Biochemist: The target is the Rus Holliday junction resolvase, an enzyme that cuts four-way DNA junctions. The site is a mostly helical surface with adjoining loops, and the binder is a nanobody.

Target sequence: MISISVPLPAKELSPNARVHWRVKARATKSARENAFAAAIVHGKPMWKAASVLCVFTFKDKRSRDRDNLLSSLKAVFDGLADAGVVANDSALTYKPVEITAPDKANPRVVIYIEETK

Starting nanobody: QVQLQESGGGLVQAGGSLRLSCKASGILSSMLATTWYRQAPGKERELVALILSSGTTRTVDSVKGRFTISRDNVQNTVYLEMNNLKPEDTAVYYCNARKSRGYYDYWGQGTQVTVSS

In silico complex, binder last:
Amino acid sequence: MISISVPLPAKELSPNARVHWRVKARATKSARENAFAAAIVHGKPMWKAASVLCVFTFKDKRSRDRDNLLSSLKAVFDGLADAGVVANDSALTYKPVEITAPDKANPRVVIYIEETK
Amino acid sequence: QVQLQESGGGLVQAGGSLRLSCKASGILSSMLATTWYRQAPGKERELVALILSSGTTRTVDSVKGRFTISRDNVQNTVYLEMNNLKPEDTAVYYCNARKSRGYYDYWGQGTQVTVSS
């Protein structure tokens, strides 16, 4: 099992965001690179299939759309493939997202990845 | 094909400084990441610091504040500046580059750093 911590996804990465393509492309590259950097320290397992559990910690208790949360992490999953956790993100299956109690000091997403059969 | 050559290793007294260089035959700024690893005798190779194509850097906690990674795009060279060296920093230091469209790694041959007490 591998775990990484990344910042909450930028607002521009929401599937509902209406921003210039250059703004979204920049945010996508940043999220992908950040996920790559967080994952590379765990080696290069190259799992053929893996499950992911994404655990979100926000600054507040505001209600969130769980489908939009996972969609906002597409660049992060590409970063896992770049790091060699899996060969590509098609090897991933997604458990239902979890949301923790708020933490104003340390908002984040913790992503747990484990090999599956 | 990218070839990497490390230099700048040697013998230094504790508290001293060294600057390692990794010169490449290919363009390092176009790589997904360039990374310094080290391997002490009888130990596994461990990540020390990385620099992303964006210029963003990370260092591991054990060397934070003492080691700095940087890139010179004109010289096509990545540096590891090591300050306040300790005997536990003694290792062979390797440069690694990862291409952005895959998981292929390019490795240098390594340079020895020895820190005497």
């Amino acid at each position: 099992m591998i775990s990484i911590s990344v910042p909450l996804p930028a607002k521009e990465l929401s599937p509902n965001a209406r921003v210039h393509w250059r703004v979204k492309a920049r945010a996508t590259k940043s999220a992908r690179e950040n996920a790559f950097a967080a994952a590379i320290v765990h080696g290069k397992p190259m799992w053929k299939a893996a499950s992911v559990l994404c655990v979100f910690t926000f600054k507040d208790k505001r209600s969130r759309d769980r489908d939009n949360l996972l969609s906002s992490l597409k660049a992060v999953f590409d970063g896992l493939a770049d790091a060699g956790v899996v060969a590509n993100d098609s090897a991933l299956t997604y458990k239902p997202v979890e949301i923790t109690a708020p933490d104003k000091a340390n908002p984040r997403v913790v992503i747990y990845i484990e090999e599956t059969k | 094909q990218v070839q990497l050559q490390e230099s700048g290793g040697g013998l230094v007294q504790a508290g001293g400084s060294l600057r390692l260089s990794c010169k490449a035959s290919g363009i390092l700024s176009s790589m997904l990441a360039t990374t310094w690893y080290r391997q002490a005798p009888g130990k596994e190779r461990e990540l020390v610091a990385l620099i992303l194509s964006s210029g963003t850097t990370r260092t591991v906690d054990s060397v934070k504040g003492r080691f700095t990674i940087s890139r010179d795009n004109v010289q096509n060279t990545v540096y590891l500046e090591m300050n306040n060296l300790k005997p536990e920093d003694t290792a062979v230091y390797y440069c690694n580059a990862r291409k952005s469209r895959g998981y292929y790694d390019y490795w240098g041959q390594g340079t020895q750093v020895t820190v005497s007490s």

Numbering is sequential along each chain, with no antibody scheme applied. How do the two meet?

Structural biologist: All the structures and binding effects here are computed, so experiments could tell a different story. In the nanobody's CDR1, L32 and A33 rest against target F36. In CDR2, L52 lies across target E33 and F36, while S53 and S54 hydrogen bond to that glutamate and R58 to target N34. In CDR3, R98 bonds to the backbone of target D82 and A83, and D105 forms a salt bridge with target K44.

Biochemist: What happens with T56->S and Y103->R together?

Structural biologist: Predicted affinity increases, and this variant becomes the best design so far. In CDR2, T56 has no stable target contact, while serine grazes target E33. In CDR3, Y103 leans on target M46 and makes a backbone hydrogen bond to target K44, whereas arginine only brushes that lysine. Elsewhere, binder L47 gains contact with target I40, and binder S54 adds a backbone hydrogen bond to target E33. Those gains may outweigh the lost tyrosine contacts, but neither edit can be credited alone.

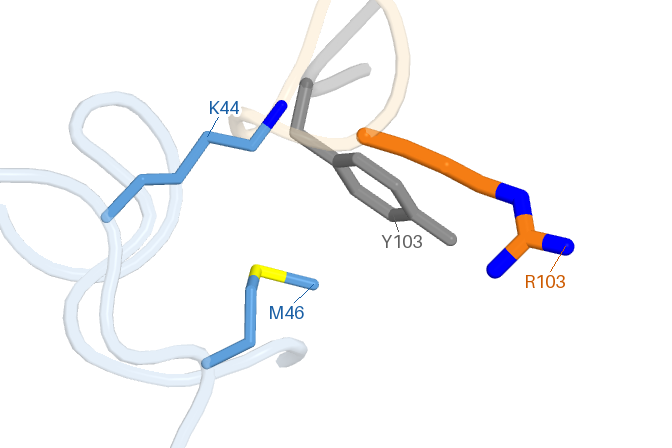
Y103->R beside target K44 and M46, with the old side chain gray, the new one orange and target residues blue. The close-ups each come from a single predicted structure, whose polar contacts are dashed; the text follows the consensus of the predictions, so the two can differ.

Biochemist: With both carried forward, what does L32->N do in CDR1?

Structural biologist: It sharply decreases predicted affinity. The leucine sits against target D82, and the asparagine lies against target F36 instead. Binder S53 gains a hydrogen bond to target E33, but placing a polar amide beside a phenyl ring probably costs hydration with little return. Leucine stays.

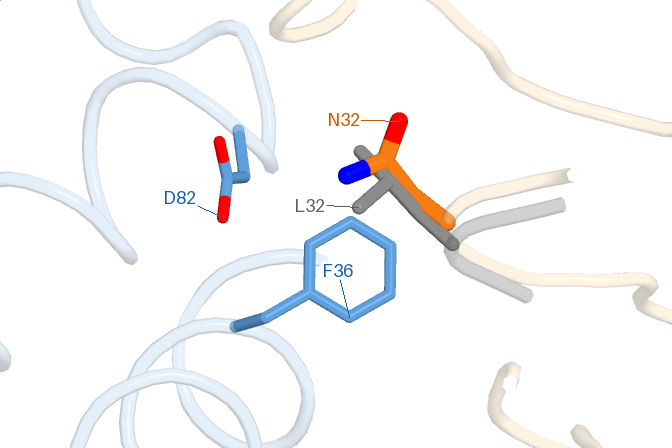
L32->N with target F36 and D82.

Biochemist: How about L52->I with S53->R in CDR2?

Structural biologist: Predicted affinity decreases greatly, so neither is kept. Isoleucine touches target E33 and F36 as leucine does. The serine only skims target K29 and E33, while arginine forms a salt bridge with E33 but brings its positive charge near K29. Binder S54 also loses its backbone hydrogen bond to target E33. Repulsion or a distorted loop could be responsible, though the two edits' effects cannot be separated.

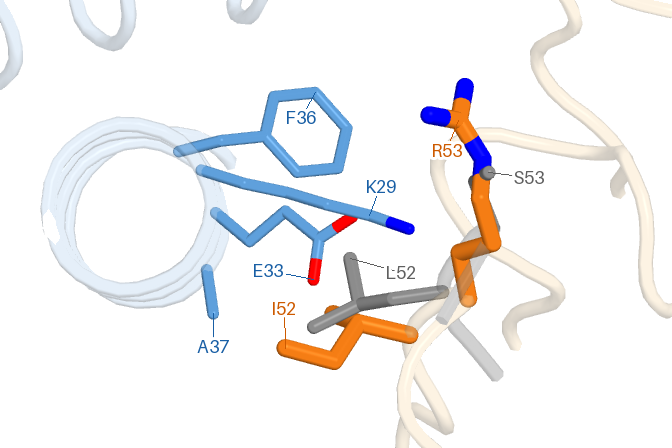
L52->I and S53->R with target K29, E33, F36 and A37.

Biochemist: What comes of D105->L in CDR3?

Structural biologist: A large decrease in predicted affinity. The aspartate pairs with target K44, and leucine has no charge to offer that lysine. The variant cannot be placed reliably on the target, so the missing salt bridge is a likely explanation, inferred from the earlier structure.

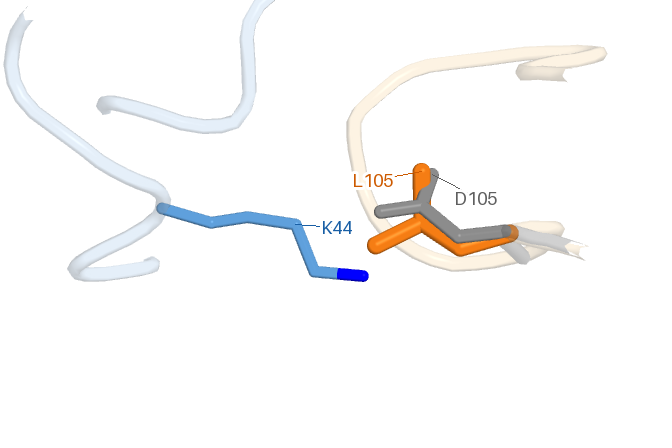
D105->L near target K44, with the variant laid onto the earlier design's pose.

Biochemist: And L50->Y in CDR2?

Structural biologist: Predicted affinity decreases steeply. Leucine just reaches target I40, whereas tyrosine presses against target F36, A37 and I40. Meanwhile, binder S54 loses its backbone hydrogen bond to target E33, binder R58 its bond to target N34, and binder R98 its contact with target F36. The larger ring seems to win its own contacts at the expense of its neighbours.

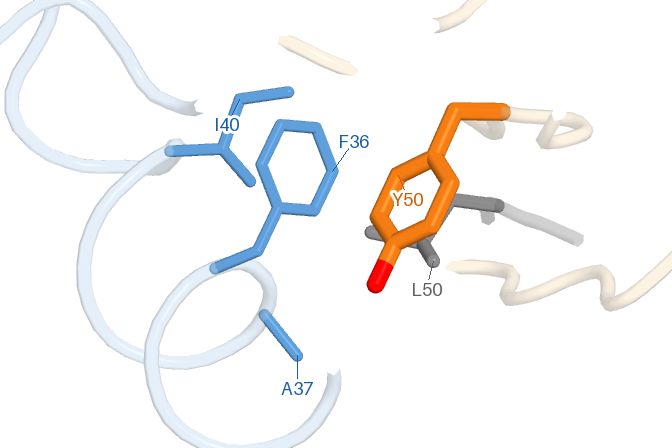
L50->Y with target F36, A37 and I40.

Biochemist: How does D105->R fare?

Structural biologist: Here predicted affinity decreases markedly, and no dependable binding arrangement emerges. The edit replaces the negative partner of target K44 with a positive side chain, which would be expected to turn attraction into repulsion.

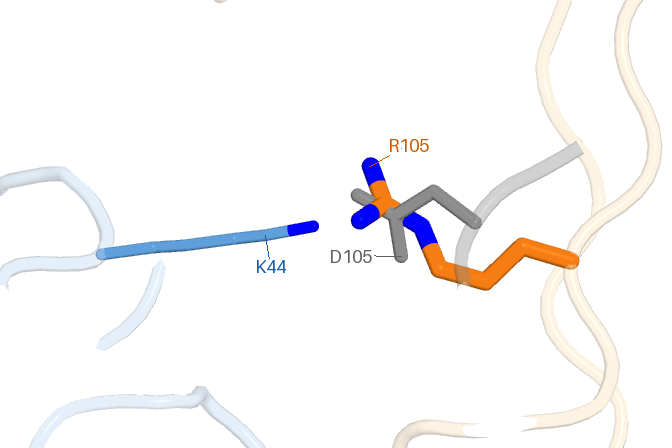
D105->R with target K44.

Biochemist: And D105->E at the same position?

Structural biologist: Predicted affinity decreases, though less than with leucine or arginine. Glutamate preserves the salt bridge to target K44, and binder L32 and S53 gain contacts with target F36 and E33, respectively. However, binder R101 loses its salt bridge to target D78 and its contact with target A81, and binder G102 loses a backbone hydrogen bond to target K44. The extra methylene may displace CDR3, suggesting that length matters as well as charge. Aspartate stays.

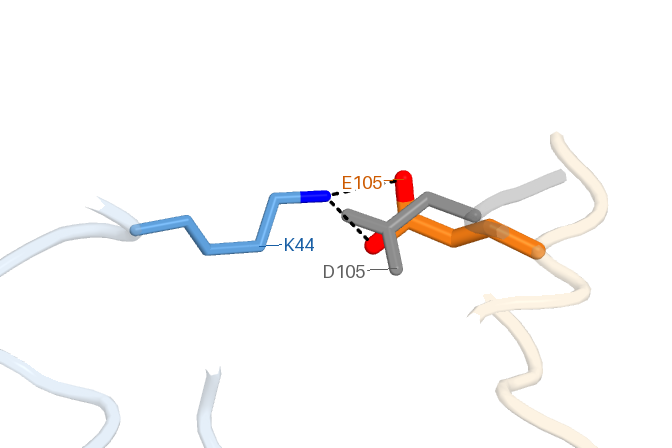
D105->E with target K44.

Biochemist: What does L52->F do in CDR2?

Structural biologist: It leaves predicted affinity essentially unchanged. Phenylalanine covers target E33 and F36, as leucine does. Binder S54 gains contact with target K29 but loses its backbone hydrogen bond to target E33, while binder S56 gains a bond to that glutamate. There appears to be room for a ring, with gains and losses roughly cancelling. The best design so far retains leucine.

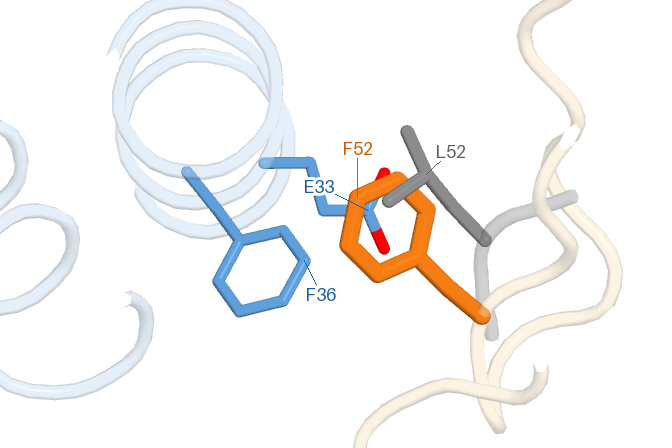
L52->F with target E33 and F36.

Biochemist: What about S54->K in CDR2 with R101->E in CDR3?

Structural biologist: Together they strongly decrease predicted affinity. Beforehand, S54 hydrogen bonds to target E33 through both backbone and side chain. R101 sits near target R32, rests on target A81 and D82, and forms a salt bridge with target D78. The variant's placement is uncertain, but lysine may fit poorly in the serine's place, and glutamate would face an acidic patch. Either edit could account for the result.

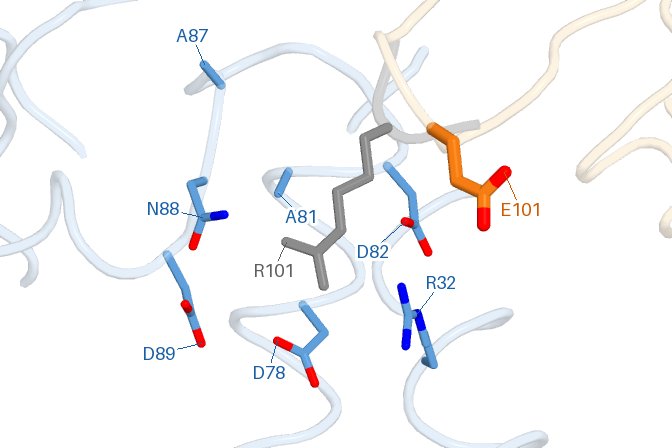
R101->E laid onto the earlier design's pose, with target residues including R32, D78, A81 and D82.

Biochemist: What is the effect of K99->A in CDR3?

Structural biologist: Predicted affinity increases, and the edit joins the best design so far. Neither lysine nor alanine makes a lasting target contact, so the effect is presumably indirect, perhaps through the loop's shape. Binder R103 gains a backbone hydrogen bond to target K44 and a bond to the backbone of target A81, and binder L32 gains contact with target F36. Binder R101 loses its closeness to the like charge of target R32, along with its salt bridge to target D78, and binder L47 leaves target I40.

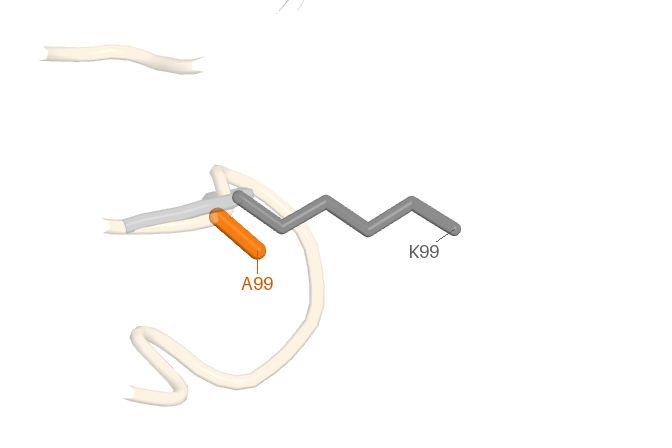
K99->A, with no target residue close enough to be drawn.

Biochemist: On that background, how does L50->I do?

Structural biologist: Predicted affinity decreases, so leucine remains. Isoleucine sits more firmly against target I40, which leucine only grazes. The contacts do not explain the loss, although branching closer to the backbone might suit this position less well.

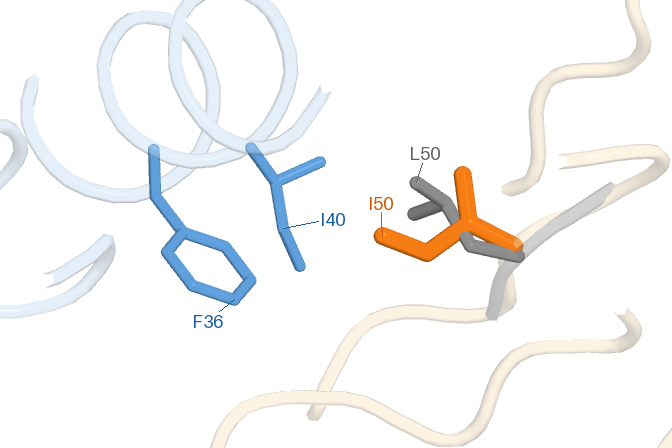
L50->I with target F36 and I40.

Biochemist: What follows from A33->L in CDR1 with S53->H in CDR2?

Structural biologist: A steep decrease in predicted affinity, with no trustworthy placement of the nanobody. The alanine's methyl group lies against target F36, and the serine lightly touches target K29 and E33. Both replacements are bulkier, so crowding against that helix is plausible, but it cannot be assigned to either edit.

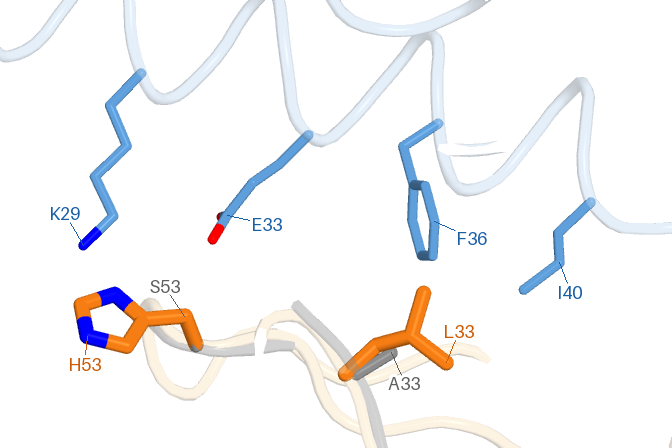
A33->L and S53->H laid onto the earlier design's pose, with target K29, E33, F36 and I40.

Biochemist: And R98->Y in CDR3?

Structural biologist: Predicted affinity decreases by a wide margin. Arginine lies against target F36 and hydrogen bonds to the backbone of target D82 and A83, despite the nearby positive charge of target K44. Tyrosine contacts target F36, I40 and K44 but lacks those bonds. Arginine is well suited to donating hydrogen bonds to backbone carbonyls, and these seem worth more than added packing or relief from repulsion.

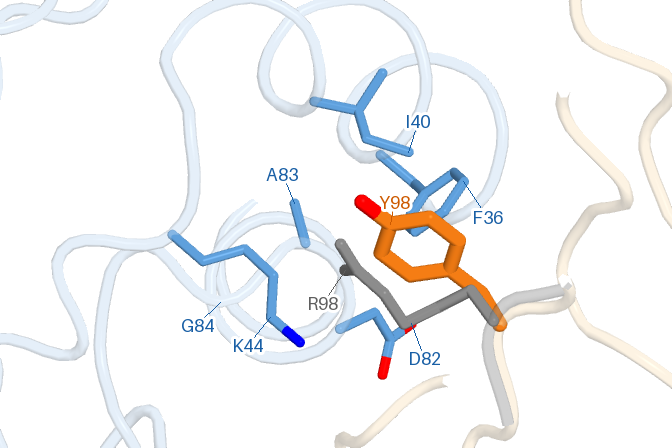
R98->Y with target F36, I40, K44, D82, A83 and G84.

Biochemist: How about R58->K in CDR2 combined with R98->I?

Structural biologist: That pair greatly decreases predicted affinity. Lysine touches target A37 without making R58's hydrogen bond to target N34. Isoleucine keeps contact with target F36 but cannot replace R98's bonds to the target backbone. The nanobody shifts, and its R103 loses its hold on target K44, A81 and D82. This fits an anchoring role for R98, although the edit at 58 may contribute.

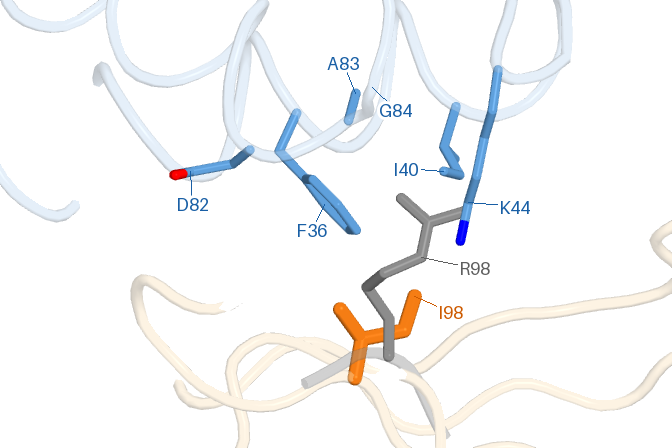
R98->I with target F36, I40, K44, D82, A83 and G84.

Biochemist: What do A33->V and D105->E do together?

Structural biologist: Predicted affinity decreases sharply. The original residues meet target F36 and K44, respectively, but the variant's position is too uncertain to assign new contacts. Glutamate alone gives a milder decrease on an earlier background, which hints that valine adds a penalty, perhaps by crowding the target's phenyl ring.

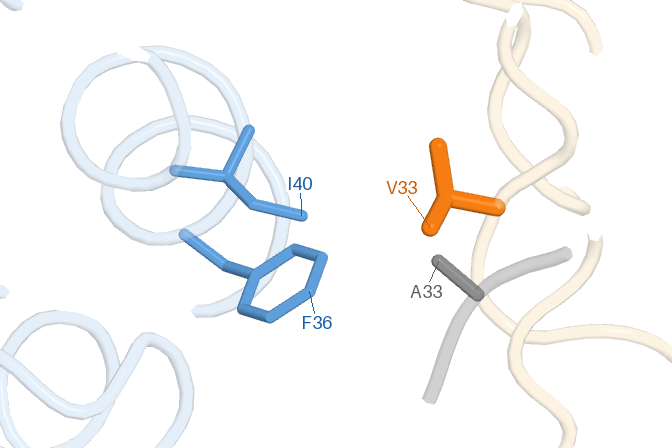
A33->V with target F36 and I40.

Biochemist: What happens with L32->I in CDR1?

Structural biologist: Predicted affinity increases, making this variant the best design so far. Isoleucine rests against target F36 and D82 just as leucine does, and binder R98 gains contact with target K44. Unlike asparagine, isoleucine keeps the position hydrophobic. Its shape may fit more snugly, though its unchanged partners leave the reason open.

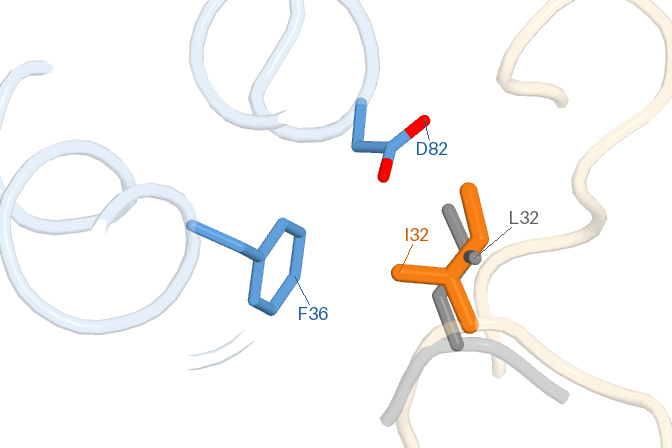
L32->I with target F36 and D82.

Biochemist: From there, what about L50->Y with Y104->N in CDR3?

Structural biologist: The result is a large decrease in predicted affinity, and neither edit is kept. Tyrosine at 50 lies against target F36 and I40, where leucine only skims I40. Asparagine at 104 gives up a light touch on target K44. Binder N96 gains a hydrogen bond to that lysine, but binder I32 leaves target F36, and binder S53 loses its bonds to target K29 and E33. This echoes the disruption from L50->Y alone, though the edit at 104 may add to it.

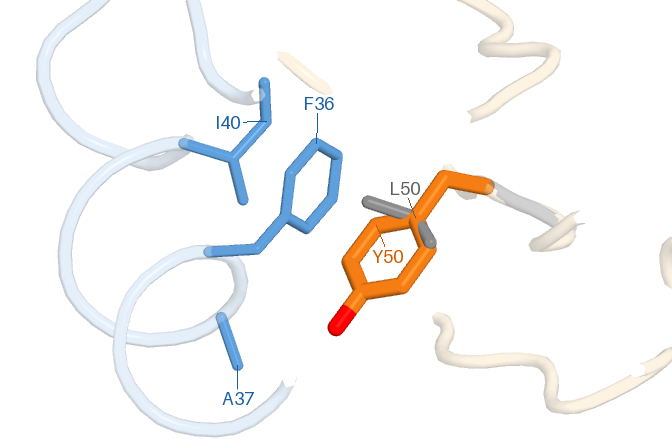
L50->Y with target F36, A37 and I40, with the old binder laid onto the new pose.

Biochemist: Which design is best overall?

Structural biologist: The one carrying L32->I, T56->S, K99->A and Y103->R. Its predicted affinity is far higher than the starting nanobody's, and its interface is modelled with confidence.

Final nanobody: QVQLQESGGGLVQAGGSLRLSCKASGILSSMIATTWYRQAPGKERELVALILSSGSTRTVDSVKGRFTISRDNVQNTVYLEMNNLKPEDTAVYYCNARASRGRYDYWGQGTQVTVSS

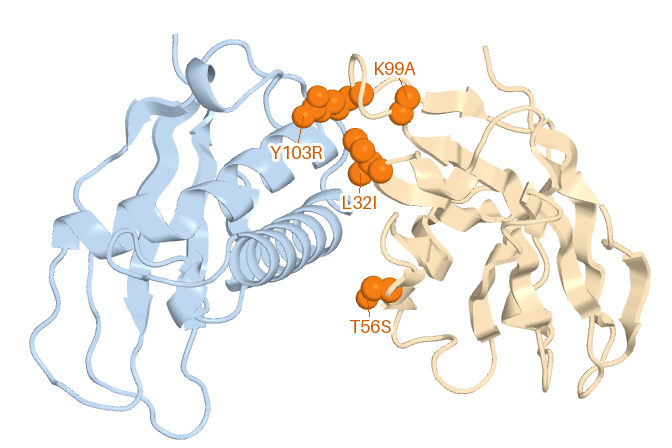
The whole final complex, with the target pale blue, the binder pale orange and side chains that differ from the start as orange spheres.

Biochemist: So what does this target want from a binder?

Structural biologist: The predictions favor hydrophobic cover around target F36, with isoleucine at binder position 32, a small alanine at 33, and leucine or phenylalanine at 52. Beside that patch, binder S53, S54 and R58 supply hydrogen bonds to the polar stretch formed by target K29, E33 and N34, though the evidence for keeping them comes from paired edits.

In CDR3, they favor arginine at 98 for the backbone of target D82 and A83, and a short acidic side chain at 105 for target K44. Alanine is preferred to lysine at 99, and in the final design binder R103 hydrogen bonds to target K44 and A81 and forms a salt bridge with target D82.

They disfavor a polar amide at binder position 32, tyrosine or isoleucine at 50, and replacing R98 or D105. Added bulk at 33, 53 or 54 also looks risky. Extra packing by one side chain tends not to raise predicted affinity when it costs the hydrogen bonds around it.